# Tuning an antibody against an Acinetobacter Knr4/Smi1-like protein

A tryptophan stands out in the binding site of this Knr4/Smi1-like domain-containing protein from Acinetobacter. It sits on a strand among other hydrophobic residues, while nearby loops carry aspartates and asparagines. The binder is an antibody Fv. Every structure and outcome here is a model's prediction, unverified by experiment.

Target: MDVINKIKSKLQKQNVSLNTPATWQEILAFEYKYQVKLSPILRTYFLEFNGIANRDMDDNYFTFLSLADFQLFESISSYYDKDKHLYPNCFVFSDYLVWCWGYVVQLDQLGLDGVVYHVGGSSKRKIADSFTAFLQQYLIDSNELL

Starting design: VH: QVQLQQSGADLVRPGASVKLSCTASGFTFTNYRIHWVKQRPEQGLEWIGRILFNAGVTKYAPKFQDKATLTADTSSNTAYLQLSSLTSEDTAVYYCGRDVFIDSWGQGTTLTVSS VL: DIVMTQSQKLMSTSVGDRVSITCKASQIIHIMLAWYQQKPGQSPKPLIYLASNRHTGVPDRFTGSGSGTDFTLTINNVQSDDLADYFCLQDVLKYATFGAGTKLELK

Folding the sequences together gives this model.
Amino acid sequence: MDVINKIKSKLQKQNVSLNTPATWQEILAFEYKYQVKLSPILRTYFLEFNGIANRDMDDNYFTFLSLADFQLFESISSYYDKDKHLYPNCFVFSDYLVWCWGYVVQLDQLGLDGVVYHVGGSSKRKIADSFTAFLQQYLIDSNELL
Amino acid sequence: QVQLQQSGADLVRPGASVKLSCTASGFTFTNYRIHWVKQRPEQGLEWIGRILFNAGVTKYAPKFQDKATLTADTSSNTAYLQLSSLTSEDTAVYYCGRDVFIDSWGQGTTLTVSS
Amino acid sequence: DIVMTQSQKLMSTSVGDRVSITCKASQIIHIMLAWYQQKPGQSPKPLIYLASNRHTGVPDRFTGSGSGTDFTLTINNVQSDDLADYFCLQDVLKYATFGAGTKLELK
């Protein structure tokens, strides 16, 4: 996906190290475990980018998580969000400035490009109609991600 | 223990360019932000921009996009602010600052633009 | 642009009073706000980061509160040493912006 390559280039310019790419076997194991199908963009994200190494932040304080750290929001032991039950099948892929807030993407069994929600901040809302749309706004440092 | 030492006061003519410096000490080479802030006499603080020290990636406030150029020299632990096409409006104290929310400030450099 | 508004340019107070200085963001910035103190001829001094966390060495009488768009710096038991200019700063995503400042002076 062109957007994934642009993100990798943006992070390379910042001297940010990336994780080792996930394997296809790890993707299939994840989908089996959670009974979901990753969208094409999420598969590309994990297979080619797989987030930022060592839970480091980028220049704007975003983390991007690996497949291994990509966890169901409902199951995370966390003091920062009592409304987790309102976000079924949502998985955490990013947080801002050490959990000042987080971003979750909704998965399904069809592999649709899922909705992204802003969680754990002073407001909780849909932030993007899809993971692709989120990444496009990230590339331009859009304030709509707030 | 982080210290930011700025270059001394400067007097320049309109139309010239100037390069102000900010030397960091008290930390290892890491990917820190260096911010630049302008303060005109008896006025508030204006954020100019910042540079990611080791990578050279910059961001600028729109007002300063065509006025300021930020650079860094990692070998000397020094960040630079270059101001071009100077006018009397550029007469100010210029501060450098480090990291998230500018948690450390240099002492300031007074720039006077006068014919 | 995210505009930071400090509606109070000048506040008059007395030693021992409680003072509240406000800062409002033009859009949501969550807790991404800092407060600074500046005395004449000096560099700004950090007071508060992430809306409510005191910087090292800042007295307990300084408290930051708020989230979203509305923020307050409260100074309890004002001392003569607290008479200064106070600025808020937001630093999120595109670029940072300062409020215009609030001067605190004696009545």

Numbering runs sequentially along each chain rather than following an antibody scheme. Binder residues are marked VH or VL, and unmarked residues belong to the target. Each mutant is made from and compared with the reference, the best design so far.

## 1. VL Ile28→Leu and VL Leu93→Thr

Computed binding drops sharply, and the mutant has no reliable pose. In the reference, VL Ile28 in CDR-L1 rests against Leu146, and VL Leu93 in CDR-L3 touches both Phe62 and Leu146. A shorter, polar threonine probably covers that hydrophobic surface poorly, but either mutation could be responsible.

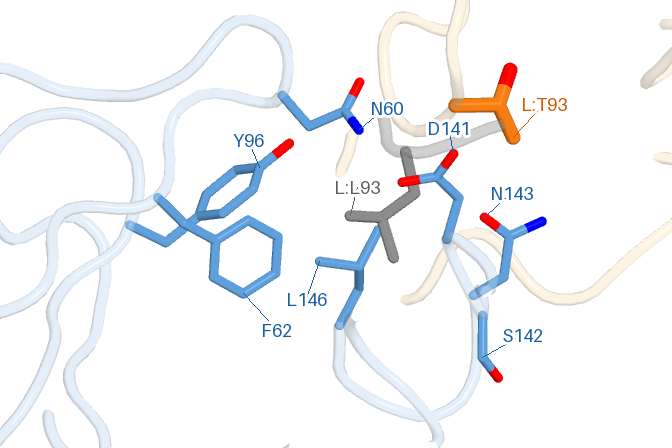
VL Leu93→Thr near Phe62, Tyr96 and Leu146, with the old side chain gray, the new one orange and target residues blue. Each close-up shows one of several predicted models, with close polar atoms joined by dashes; some don't hold up in repeat predictions, and the text doesn't count them.

## 2. VH Arg33→Trp

This mutation brings a large fall in computed binding. The CDR-H1 arginine lies against Asp59 and Tyr61, forming a salt bridge with the aspartate and hydrogen bonds to its backbone and to the tyrosine. Tryptophan has bulk but no charge and only one side-chain donor, which may be why the model cannot place the mutant confidently.

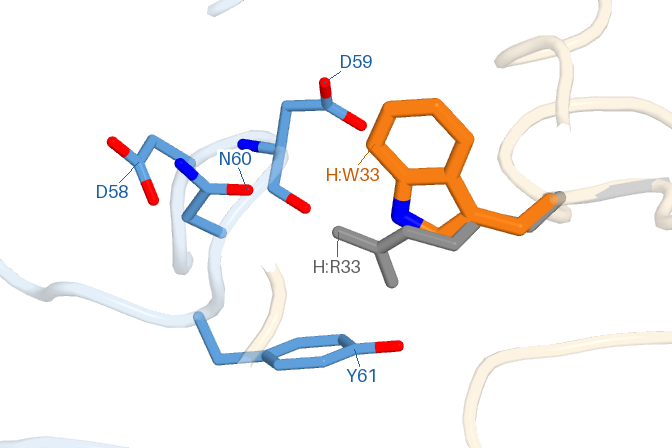
VH Arg33→Trp, laid onto the earlier pose beside Asp59 and Tyr61.

## 3. VH Leu52→Ile

Computed binding goes far down, leaving no dependable pose. VH Leu52, in CDR-H2, fits against Gln14 and Asp59. Isoleucine is the same size but branches nearer the backbone, so shape seems to matter here, although the contacts alone do not explain so large a loss.

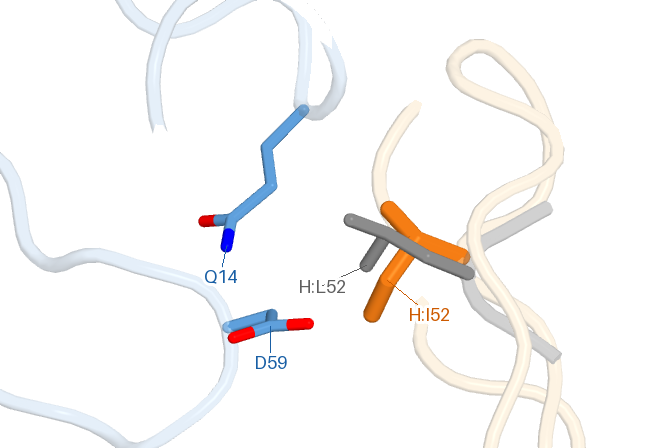
VH Leu52→Ile with Gln14 and Asp59.

## 4. VH Arg50→Tyr

The mutant falls well below the reference in computed binding. This CDR-H2 arginine pairs with Asp59 and hydrogen-bonds to Asn60. Neutral tyrosine cannot form the salt bridge, and its rigid ring may not reach the same partners. No convincing complex emerges.

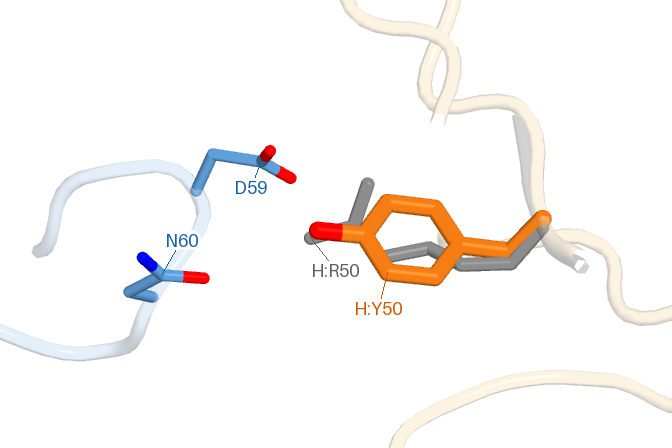
VH Arg50→Tyr, laid onto the earlier pose near Asp59 and Asn60.

## 5. VL Gln27→Ile

Computed binding goes up, and this mutant becomes the reference. The CDR-L1 position leans on Asn143 both before and after. A compact hydrophobic side chain may suit a contact based on packing better than flexible glutamine does, but no new partner accounts for the gain.

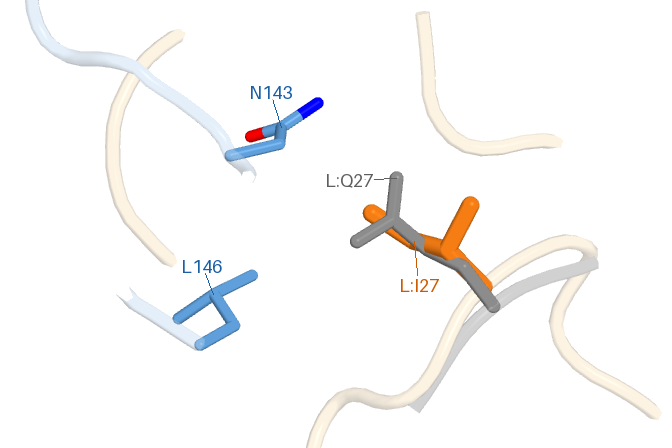
VL Gln27→Ile near Asn143 and Leu146.

## 6. VH Asn54→Gln and VL Val92→Phe

Together these send computed binding steeply down, with no trustworthy pose. VH Asn54 in CDR-H2 only grazes Asn15, whereas VL Val92 in CDR-L3 nestles against Tyr96 and Leu146. A phenyl ring could crowd that space, though its effect cannot be separated from the glutamine's.

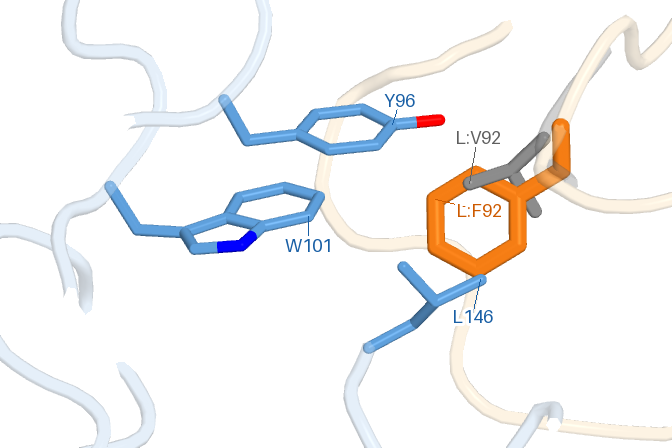
VL Val92→Phe among Tyr96, Trp101 and Leu146.

## 7. VH Arg33→Val

Computed binding suffers heavily, and the pose becomes uncertain. In the current reference, the arginine hydrogen-bonds to the Asp59 backbone and lies along Asp59 and Tyr61. Valine is short and has no side-chain donor. With both a large and a small replacement faring poorly, the position appears to need arginine's combination of reach and polarity.

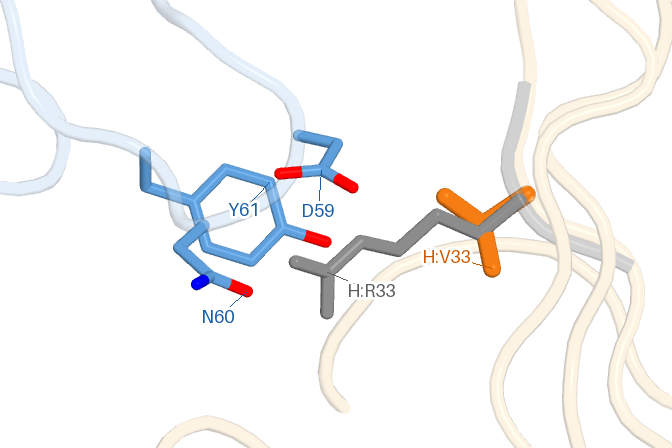
VH Arg33→Val, laid onto the earlier pose near Asp59, Asn60 and Tyr61.

## 8. VH Arg50→Tyr and VH Asp99→Trp

The pair lowers computed binding greatly. VH Arg50 hydrogen-bonds to Asn60 in the reference, while VH Asp99 in CDR-H3 has no stable target contact. The mutant cannot be placed reliably. Since the tyrosine alone did similar damage earlier, we learn little about the tryptophan except that it offers no rescue.

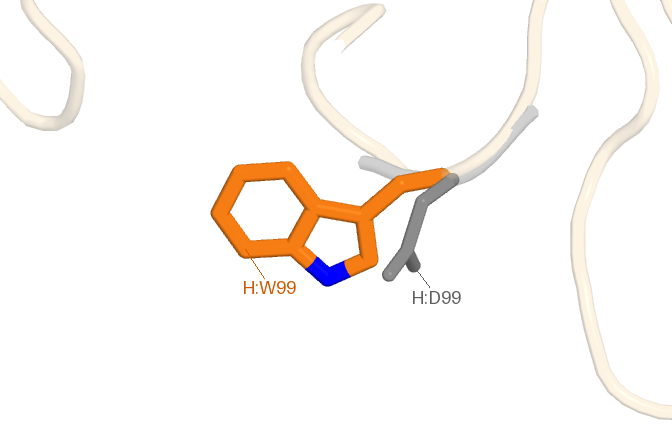
VH Asp99→Trp, laid onto the earlier pose, with no target residue close enough to draw.

## 9. VH Asn54→Arg

Computed binding rises, so the arginine joins VL Ile27 in the reference. Where asparagine only brushed Asn15, the new residue hydrogen-bonds to the Gln14 backbone and, through its own backbone, to Asn15. These bonds plausibly secure CDR-H2 where the target's helix gives way to a loop. Elsewhere, VL Val92 gains contact with Trp101 and VL Ile31 loses contact with Cys100.

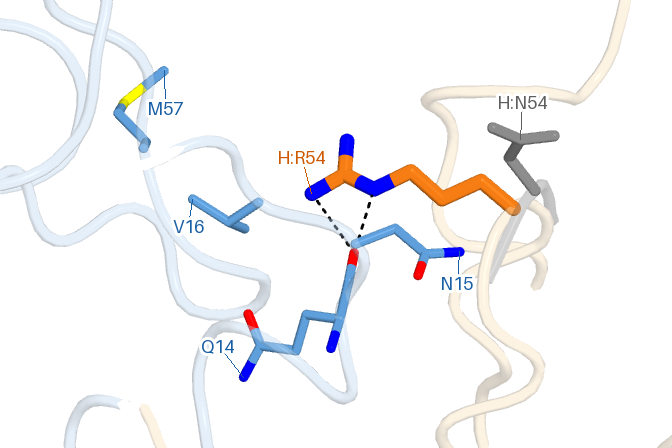
VH Asn54→Arg near Gln14 and Asn15.

## 10. VL Ile28→Ala and VL Leu50→Gly

Here computed binding goes down by a wide margin. VL position 28 only skims Leu146 with either side chain, but glycine in CDR-L2 gives up the packing of VL Leu50 against Cys100. That lost hydrophobic contact is the likelier cause, though it is not tested alone. A new backbone hydrogen bond from VH Val100 to Tyr61 does not compensate.

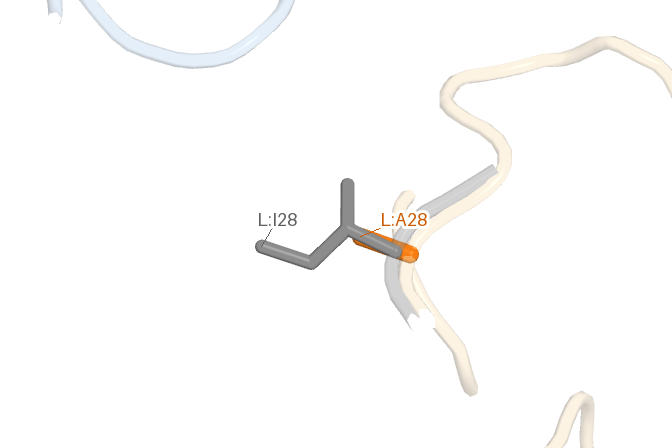
VL Ile28→Ala, with no target residue near enough to show.

## 11. VL Val92→Ile

Computed binding declines. Valine touches Tyr96, Trp101 and Leu146, while isoleucine keeps the last two and loses Tyr96. The extra carbon seems to disturb an already close fit, so a larger hydrophobic residue need not pack better.

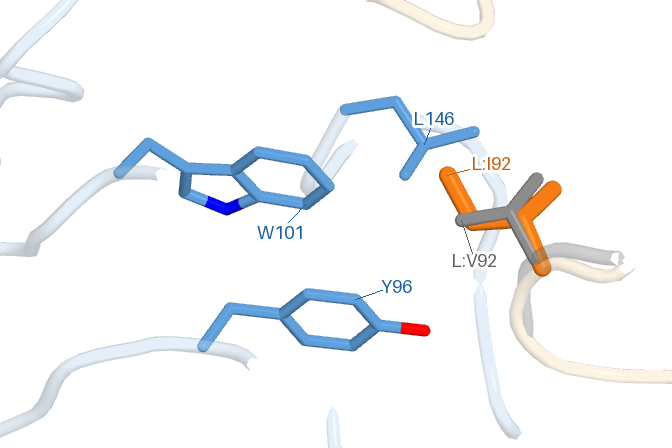
VL Val92→Ile against Tyr96, Trp101 and Leu146.

## 12. VH Arg54→Asn and VL Tyr95→Arg

This combination takes computed binding down. The restored asparagine keeps the backbone hydrogen bond to Asn15 but loses the bond to Gln14, and VL Ile31 regains Cys100. VL position 95, in CDR-L3, makes no lasting target contact either way. The result agrees with the arginine's benefit in mutant 9, although the VL mutation may contribute.

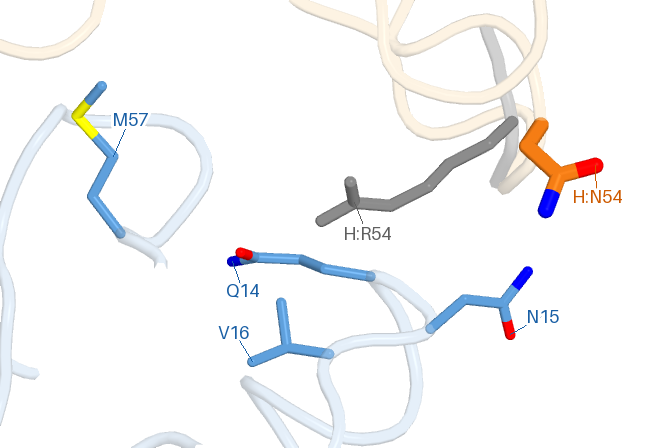
VH Arg54→Asn near Gln14 and Asn15.

## 13. VH Ala55→Tyr

A large loss of computed binding follows. The CDR-H2 alanine sits against Gln14, whereas tyrosine lies on Asn15. VH Leu52 also loses Gln14, and VH Arg54 loses its hydrogen bonds to Gln14 and Asn15. The ring probably pushes the loop out of place, a cost that a new bond from VH Arg50 to the Asp59 backbone does not repay.

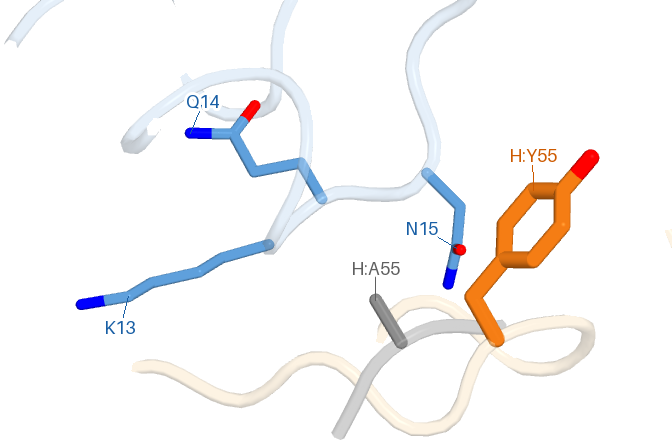
VH Ala55→Tyr near Lys13, Gln14 and Asn15.

## 14. VH Arg33→Asn and VL Val92→Tyr

Computed binding plunges, and the model settles on no clear pose. Asparagine is polar but probably too short to reproduce the arginine's contacts with Asp59 and Tyr61. Tyrosine puts a ring where valine fits among Tyr96, Trp101 and Leu146. Both positions have proved sensitive, so either could explain the result.

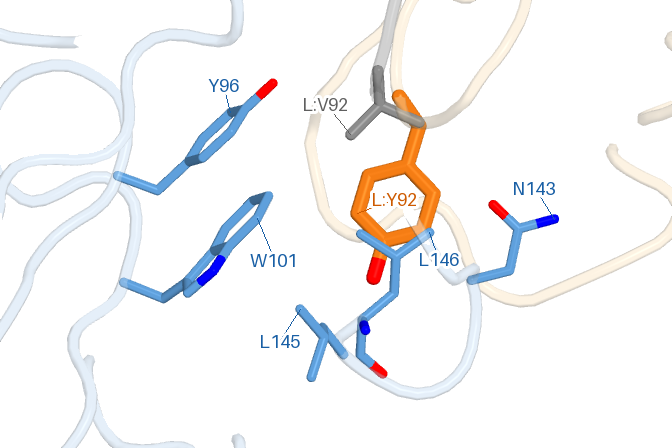
VL Val92→Tyr, laid onto the earlier pose near Tyr96, Trp101 and Leu146.

## 15. VH Lys59→Arg and VL Leu33→Val

Computed binding climbs, and both mutations enter the reference. The CDR-H2 lysine forms a salt bridge with Asp141. Arginine keeps it, adds another with Asp59 and hydrogen-bonds to Asn60, despite approaching the positive Lys10. Its broad guanidinium group suits several partners at once and may explain the gain. VL position 33 in CDR-L1 has no persistent target contact before or after, but could act indirectly.

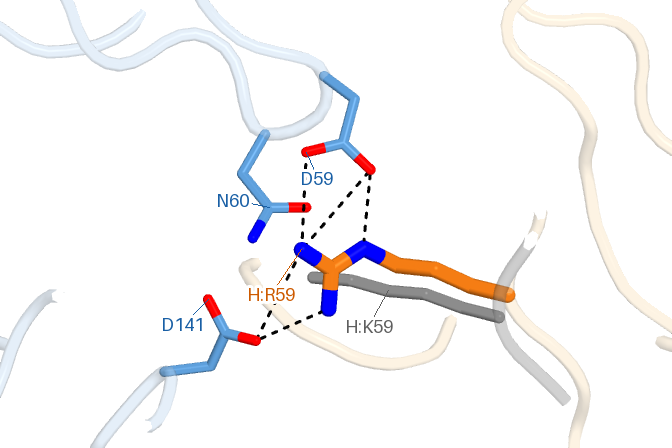
VH Lys59→Arg with the target's Asp59, Asn60 and Asp141.

## 16. VL Lys94→Arg

Computed binding holds about level, and the reference keeps its lysine. Both CDR-L3 side chains lie against Asp141, and arginine adds a hydrogen bond to its backbone. An added bond can bring little net gain, perhaps because it replaces one with water.

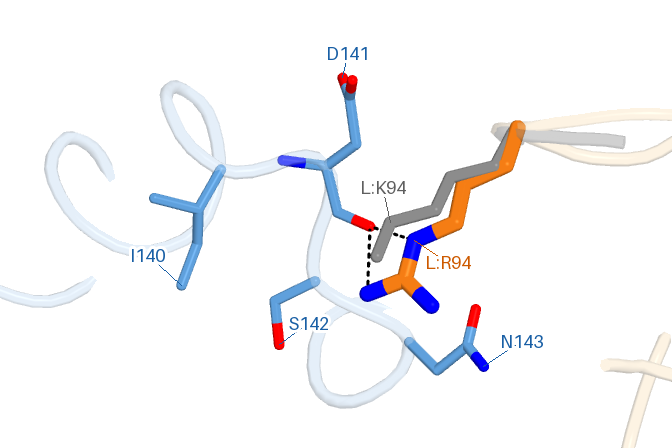
VL Lys94→Arg beside Asp141.

## The final design

The best design is mutant 15, carrying VH Asn54→Arg, VH Lys59→Arg, VL Gln27→Ile and VL Leu33→Val. Its computed binding is far above that of the start, and its interface is predicted with confidence.

Final design: VH: QVQLQQSGADLVRPGASVKLSCTASGFTFTNYRIHWVKQRPEQGLEWIGRILFRAGVTRYAPKFQDKATLTADTSSNTAYLQLSSLTSEDTAVYYCGRDVFIDSWGQGTTLTVSS VL: DIVMTQSQKLMSTSVGDRVSITCKASIIIHIMVAWYQQKPGQSPKPLIYLASNRHTGVPDRFTGSGSGTDFTLTINNVQSDDLADYFCLQDVLKYATFGAGTKLELK

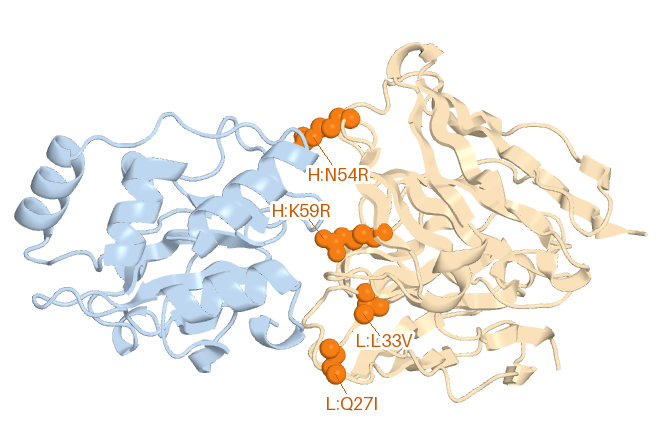
The whole final complex, with the target pale blue, the binder pale orange and side chains that differ from the start as orange spheres.

## What this target wants from a binder

On the polar side, the predictions favor long, positively charged hydrogen-bond donors. VH Arg33 holds the Asp59 backbone and Tyr61, VH Arg50 meets Asn60, and VH Arg59 links Asp59 and Asp141. VH Arg54 engages Gln14 and Asn15, and in the final model also forms a salt bridge with Asp56. Against Gln14, the favored shapes are leucine at VH 52 and small alanine at VH 55.

On the hydrophobic side, they favor closely fitted aliphatic residues. VL Val92 and VL Met32 pack against Tyr96 and Trp101, VL Leu93 against Phe62 and Leu146, and VL Leu50 against Cys100. VL His30, never mutated here, touches Trp101 and hydrogen-bonds to His118. Isoleucine suits VL 27 beside Asn143, and either lysine or arginine serves at VL 94.

The predictions argue against replacing the VH arginines, changing the branching at VH 52, or adding bulk at VH 55 or VL 92. Trimming VL Leu50 or VL Leu93 also looks risky, though that evidence comes only from paired mutations.